User: What surface does this minibinder cover on its target, an IS200/IS605 family transposase from Bacteroidota?

Target: MANPYKKVYLHIVFAVKHRQALLGKDWRDKVFAYIAGILNKRGHYSLAVNGYNDHVHIFFDYSCKELISDLVREIKKASNQYIVENIFTKNKFEWHNGYAVFSVGYRDKEIF

Starting binder: DSSIFRRYLKLFFKAAQAFKQSGKSGKKTAKIGGVKVEIVNDDEDDPDDFKEFLSPVARSLLALLQ

A model of the two together, with the target as the first chain:
């Protein structure tokens, strides 16, 4: 269970897999907004979601109520479905399977 | 602040180097000061996919320094 007295800010980065199906300038902001919505719906607080044509940066106040791996999996699944359902690109859209997460201050019970 | 993103870049490459040396899926972490990074490879079926993931992430972190 999350410690209610901790603030945990996370920065997640992941990337588009195929150069043929990059994030188009005219729709990538919709994808970023959709990702922010996923975070908020799952009890986190989205601070910023941005990126470019081949990656996304996600900054948020992490609620500590679910595994980060489960959250990233859901974000990738739901945003991929959103892109496909809206036919934003003709080519197969996929995210790369990896991600990086950066934290400042806290998951660590030890003193900084 | 550009100093935190410079630390992100250093941490990212440190953790990424561990993956390149091991060639295994999983998690690698690194920590400098109050900042920690985890790099996760969720898929063992396509190891080249993971290696190709590292490059755009590195470029995106470099862009944040500007």
């Amino acid at each position: 269970m999350a410690n209610p007295y901790k603030k945990v800010y996370l920065h997640i980065v992941f990337a588009v897999k195929h150069r043929q199906a990059l994030l188009g300038k005219d729709w990538r902001d919709k994808v970023f907004a959709y990702i922010a919505g996923i975070l908020n719906k799952r009890g986190h607080y989205s601070l910023a979601v941005n990126g470019y044509n081949d990656h996304v940066h996600i900054f948020f106040d992490y609620s500590c109520k679910e595994l980060i791996s489960d959250l990233v999996r859901e974000i990738k699944k739901a945003s991929n479905q959103y892109i496909v359902e809206n036919i934003f690109t003709k080519n197969k859209f996929e995210w790369h399977n990896g991600y990086a997460v950066f934290s400042v201050g806290y998951r660590d019970k030890e003193i900084f | 602040d550009s100093s935190i993103f410079r630390r992100y870049l250093k941490l990212f490459f440190k953790a990424a180097q561990a993956f390149k040396q091991s060639g295994k899926s999983g998690k690698k972490t690194a920590k400098i000061g109050g900042v920690k990074v985890e790099i996760v490879n969720d898929d063992e079926d396509d190891p080249d996919d993971f290696k190709e993931f590292l490059s755009p992430v590195a470029r995106s972190l470099l862009a944040l320094l500007q």

Model: It covers a sheet and neighboring loops. Its second strand pairs with the target strand running through Y99, V101 and S103, while its helices lie against target residues including H11, V13, H96 and F102. All structures and binding effects here come from computation, not measurement.

User: Taking the start as the incumbent, the best design so far, what does K36Y+F50S do?

Model: Binder K36 makes a backbone hydrogen bond with target S103, and F50 rests on target G98. The step is predicted to destabilize the complex. No reliable bound arrangement emerges, so losing the F50 ring is only a possible cause.

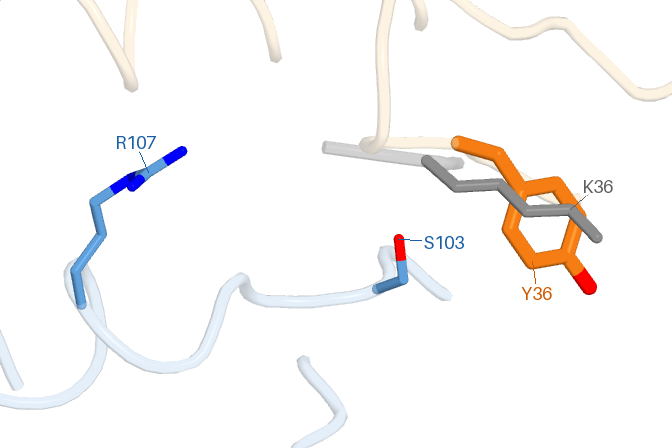
K36Y near target S103 and R107, with the old side chain gray, the new orange and target residues blue. Here and below, any dashes link polar atoms that lie close in one sampled model; the text counts only contacts that most of the models share.

User: And F12Y+D43Y?

Model: Binder F12 touches target A100, and loop residue D43 touches target N97. The prediction is a less stable complex. The binder's placement is uncertain, and neither tyrosine can be blamed alone.

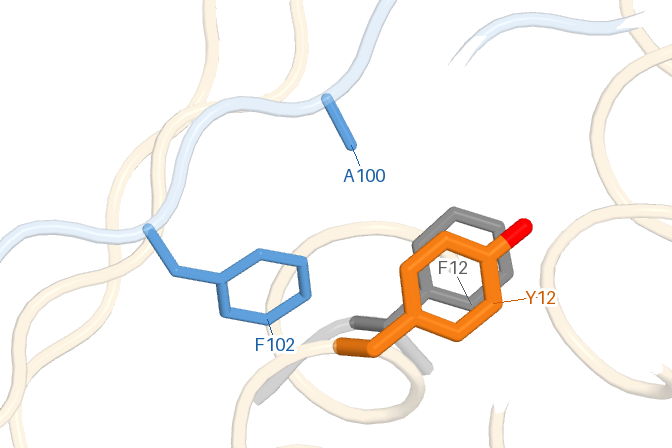
F12Y beside target A100 and F102.

User: What about Y8N+E38V?

Model: Binder Y8 lies against target H11 and F102, while E38 pairs with and leans on target V101. Predicted stability is about unchanged, so the incumbent stays. N8 keeps only target F102, and V38 only the backbone bond. Elsewhere, binder K36 gains a hydrogen bond to target S103, and R59 nears the likewise positive target R19. Gains and losses may cancel.

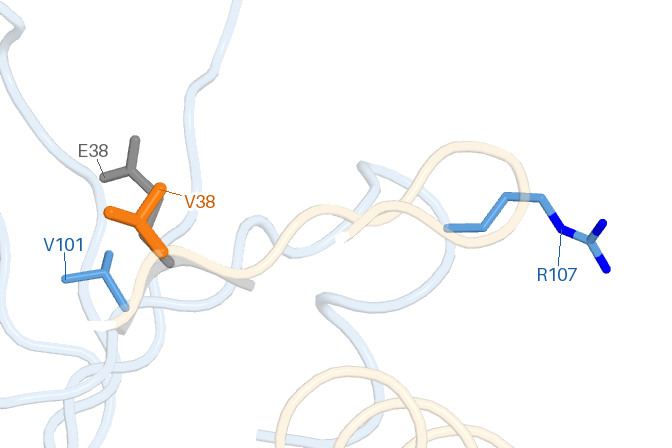
E38V with target V101 and R107.

User: How does F53V fare?

Model: F53, on the binder's second helix, nestles against target H96, G98 and Y99. This swap is predicted to destabilize the complex. There is no dependable model of it bound, but valine is probably too short to replace the ring.

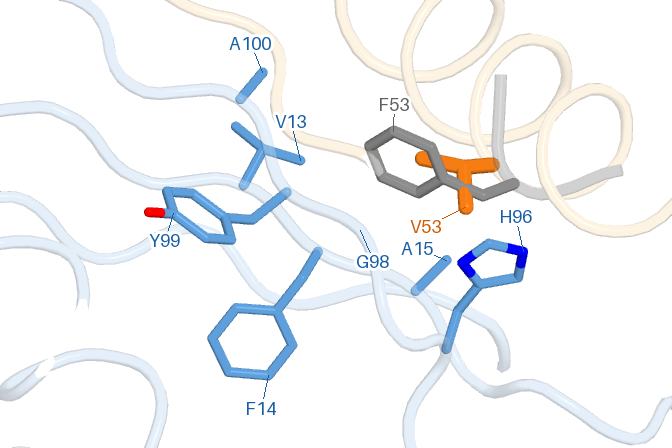
F53V among target H96, G98 and Y99.

User: And V40D+F53W?

Model: Binder V40 pairs with and presses on target Y99, which F53 also touches. Destabilization is predicted, with the binding mode unresolved. A charge on the strand or an oversized ring could be responsible.

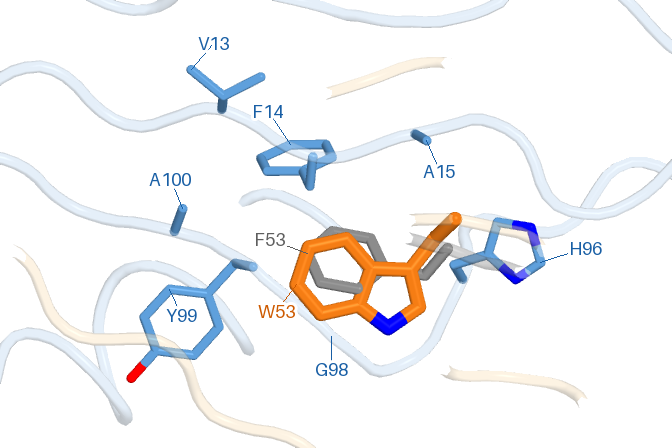
F53W near target V13, H96 and Y99.

User: What does D49E do?

Model: Binder D49 forms a salt bridge with target K17 and hydrogen bonds with target H96 and N97. The swap is predicted to be roughly neutral and is not kept. E49 retains only target H96, suggesting that the other links are dispensable.

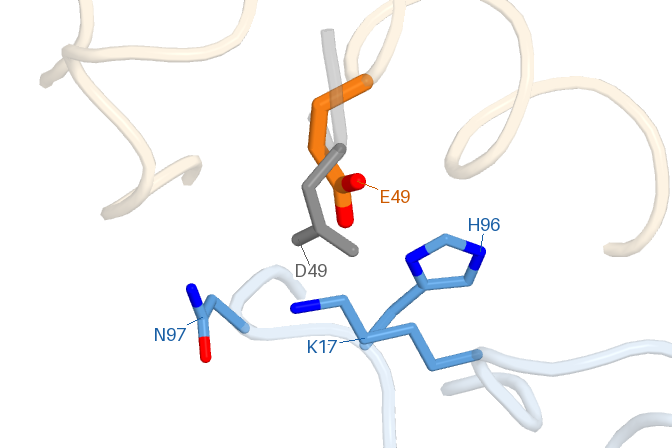
D49E with target K17, H96 and N97.

User: And Y8F+R59V?

Model: Binder Y8 touches target H11 and F102, and R59 forms a salt bridge with target D54. Computed stability hardly moves, leaving the incumbent in place. F8 also reaches target V104 and F112, while V59 makes no lasting contact. Extra nonpolar packing may offset the lost bridge.

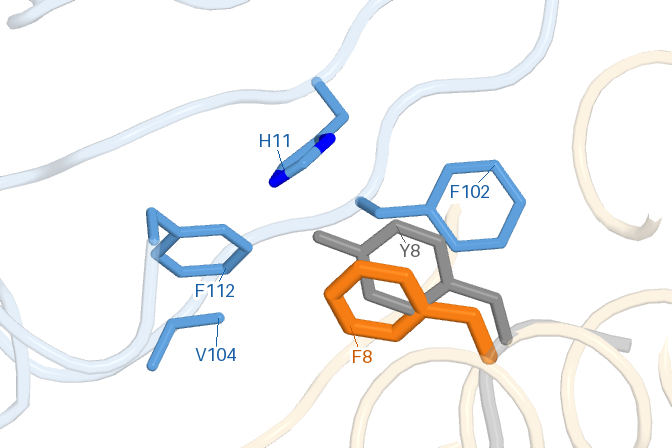
Y8F amid target H11, F102, V104 and F112.

User: What about F53Y?

Model: This adds a hydroxyl to the ring lying against target H96, G98 and Y99. It is predicted to destabilize the complex. The new contacts are uncertain, but the site may lack room or a partner for the hydroxyl.

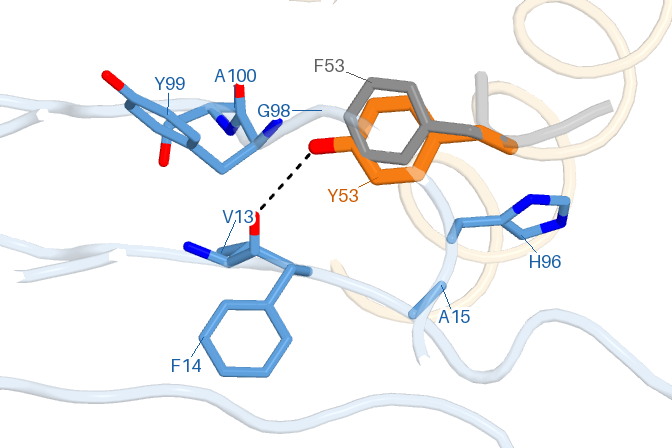
F53Y beside target H96, G98 and Y99.

User: And E38V+I39L?

Model: On the binder's pairing strand, E38 meets target V101, and I39 only grazes target Y99 and A100. The step is predicted to stabilize the complex and becomes the incumbent. V38 keeps the backbone bond, and L39 settles onto target A100, which binder F12 leaves. Leucine's fit or valine's preference for strands may help, though neither swap is isolated.

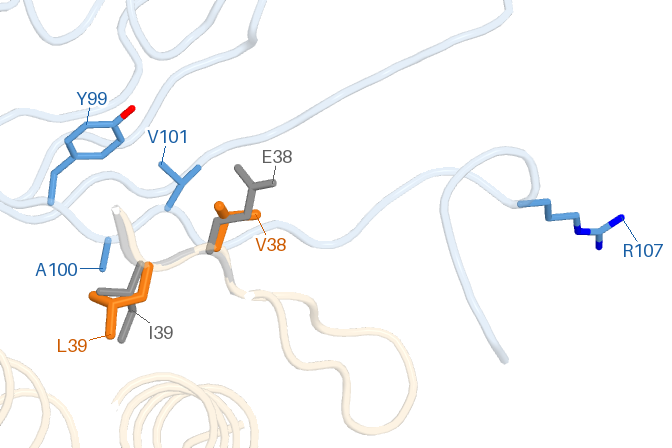
E38V+I39L along target Y99, A100 and V101.

User: What does L64Y do on that background?

Model: Binder L64, late in the second helix, touches target H57. No real change in stability is predicted, so leucine stays. Y64 keeps that contact and hydrogen bonds to target N50, perhaps merely replacing a bond to water.

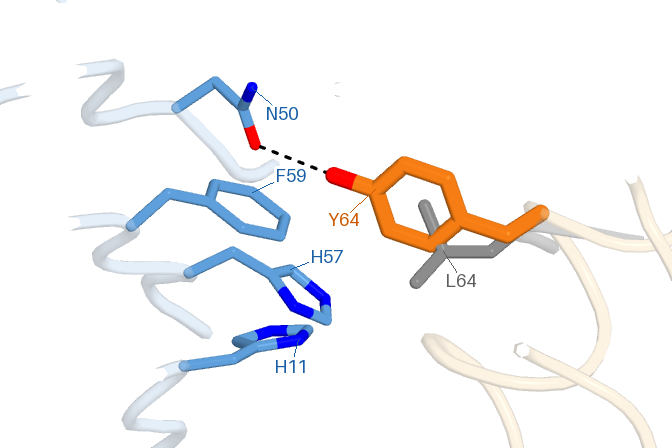
L64Y near target N50 and H57.

User: And V37L?

Model: V37, on the binder's pairing strand, sits against target F102. The swap is predicted to stabilize the complex greatly and joins the incumbent. L37 spans target A100 and F102, and binder Y8 gains a hydrogen bond to target H11. The longer side chain probably fills space over the sheet that valine leaves open.

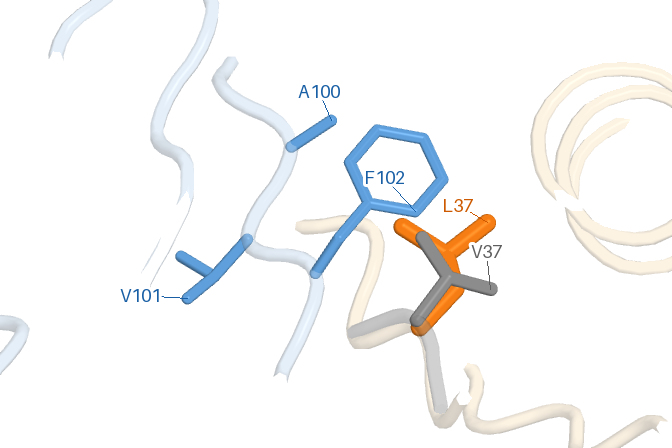
V37L with target A100, V101 and F102.

User: How about F53N?

Model: Binder F53 still covers target H96, G98 and Y99. A large destabilization is predicted, and the binder cannot be placed with confidence. A small polar amide is probably a poor substitute for a broad nonpolar face.

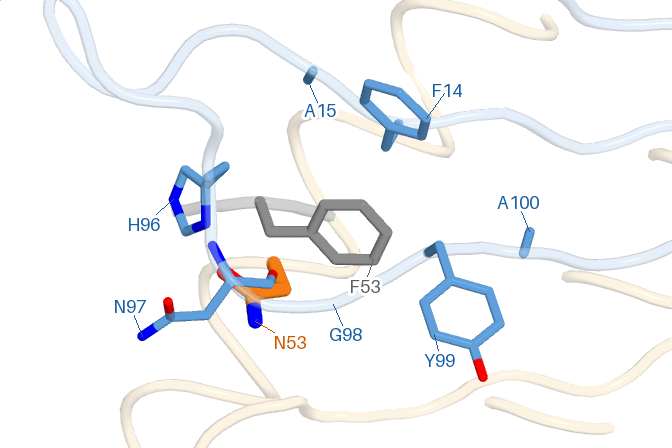
F53N near target H96, N97 and G98.

User: And F53N+V57I?

Model: This also changes binder V57, which touches target V13 one helical turn along. The pair is predicted to destabilize the complex sharply. I57 keeps that contact. N53 touches target H96 and hydrogen bonds to the N97 backbone but loses G98 and Y99, while binder D49 stops leaning on target H96. The new bond apparently cannot replace the ring's packing.

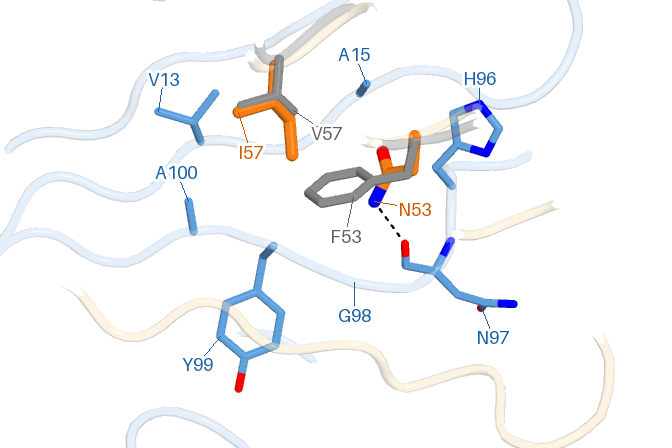
F53N+V57I with target V13, H96 and N97.

User: What does F13L do?

Model: F13, in the binder's first helix, has no persistent target contact. The swap is predicted to destabilize the complex. L13 has none either, but binder I4 loses target D108, and binder F5 loses target I111 and F112. F13 may position that helix from within the binder.

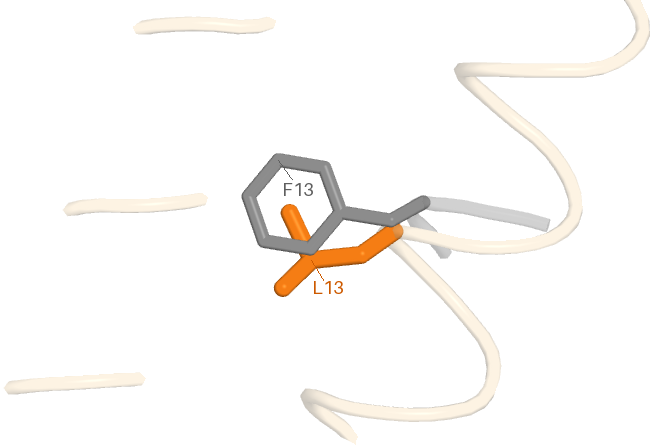
F13L, with no target residue close enough to draw.

User: And K36T+N41P?

Model: Binder K36 hydrogen bonds with target S103, while loop residue N41 has no regular partner on the target. The complex is predicted to be strongly destabilized. T36 keeps only the bond between backbones, and P41 just brushes target G98. Binder I4 and F5 lose target D108 and I111, and D43 loses its hydrogen bond to target N97. Proline may distort the loop, though either swap could be responsible.

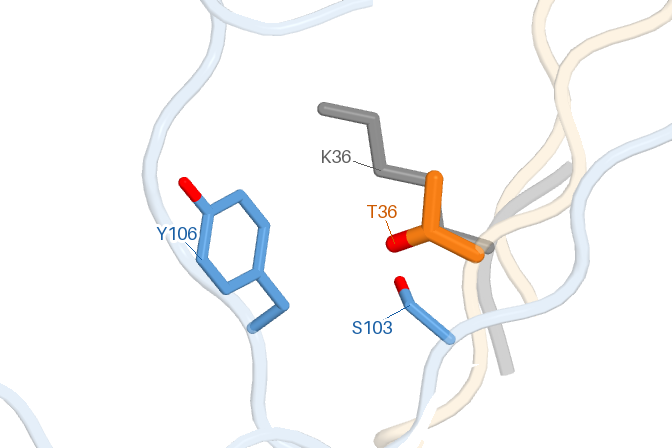
K36T beside target S103 and Y106.

User: What about F53N+P56T?

Model: Binder P56 rests on target A15, near F53's patch of target H96, G98 and Y99. This step is predicted to destabilize the complex severely. T56 adds target D54, but N53 retains only target H96. Binder Y8 also loses target F112, and D43 loses target N97. The missing ring could suffice, given F53N alone.

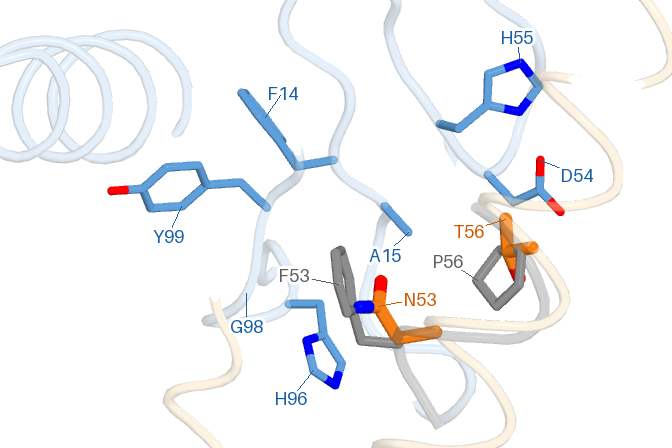
F53N+P56T near target A15, D54 and H96.

User: And N41P+F53N?

Model: Binder N41 makes no sustained target contact, whereas F53 lies on target H96, G98 and Y99. Predicted stability falls steeply, and no trustworthy bound structure results. That resembles F53N alone, leaving proline's share unknown.

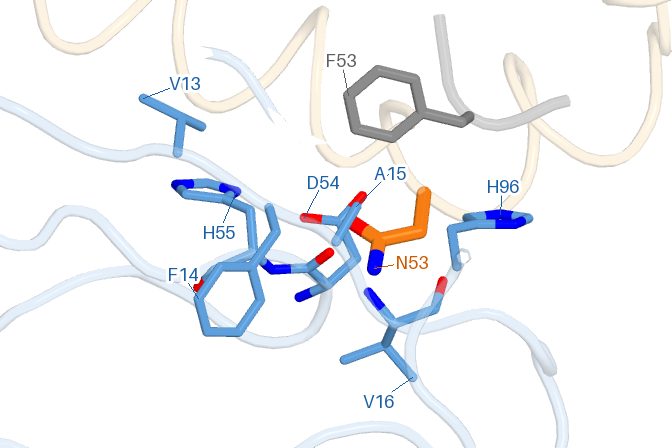
F53N, with the variant laid onto the earlier design's pose, near target V13, A15 and H96.

User: What does V40A+D42Y do?

Model: Binder V40 pairs with and touches target Y99, and D42 now touches target N97. The swaps are predicted to destabilize the complex greatly. A40 keeps valine's contacts, and Y42 moves to target Y99. The contacts alone do not explain so large a loss.

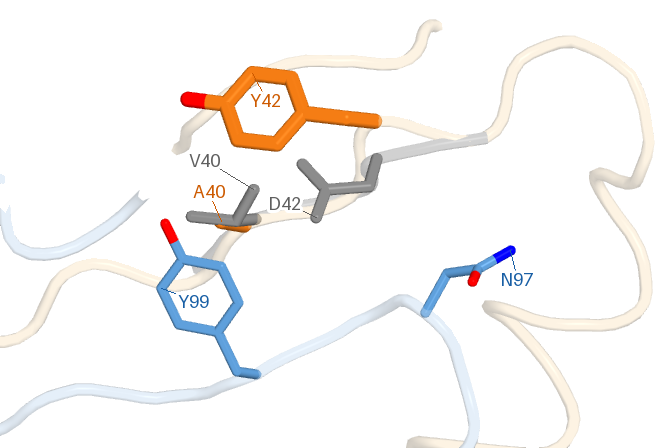
V40A+D42Y with target N97 and Y99.

User: Which design comes out best overall?

Model: The one carrying V37L+E38V+I39L, whose complex is confidently modelled and predicted to be far more stable than the starting one.

Final binder: DSSIFRRYLKLFFKAAQAFKQSGKSGKKTAKIGGVKLVLVNDDEDDPDDFKEFLSPVARSLLALLQ

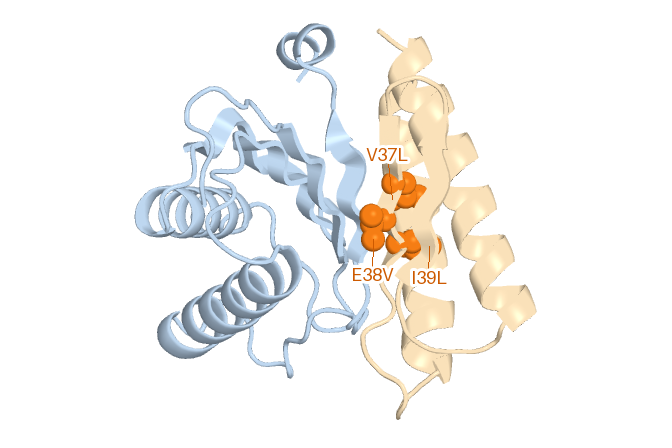
The final complex, with the target pale blue, the binder pale orange and the V37L+E38V+I39L side chains as orange spheres.

User: So what does this target want from a binder?

Model: The predictions favor a strand whose positions 36, 38 and 40 pair with the backbone of target S103, V101 and Y99. They also favor nonpolar side chains over target A100 and F102: leucine at binder 37 has the clearest support, with V38 and L39 supported only together.

At binder 53, facing target H96, G98 and Y99, they prefer phenylalanine to valine, asparagine or tyrosine, and tryptophan loses in its only pairing. They also favor keeping binder F13, which may hold the first helix against the target.

Binder positions 8, 49, 59 and 64 look more tolerant, and an added hydrogen bond need not bring a predicted gain. Beyond replacing F53 or F13, the predictions advise against shrinking or charging binder V40 and putting proline at 41, although those warnings rest only on combined swaps.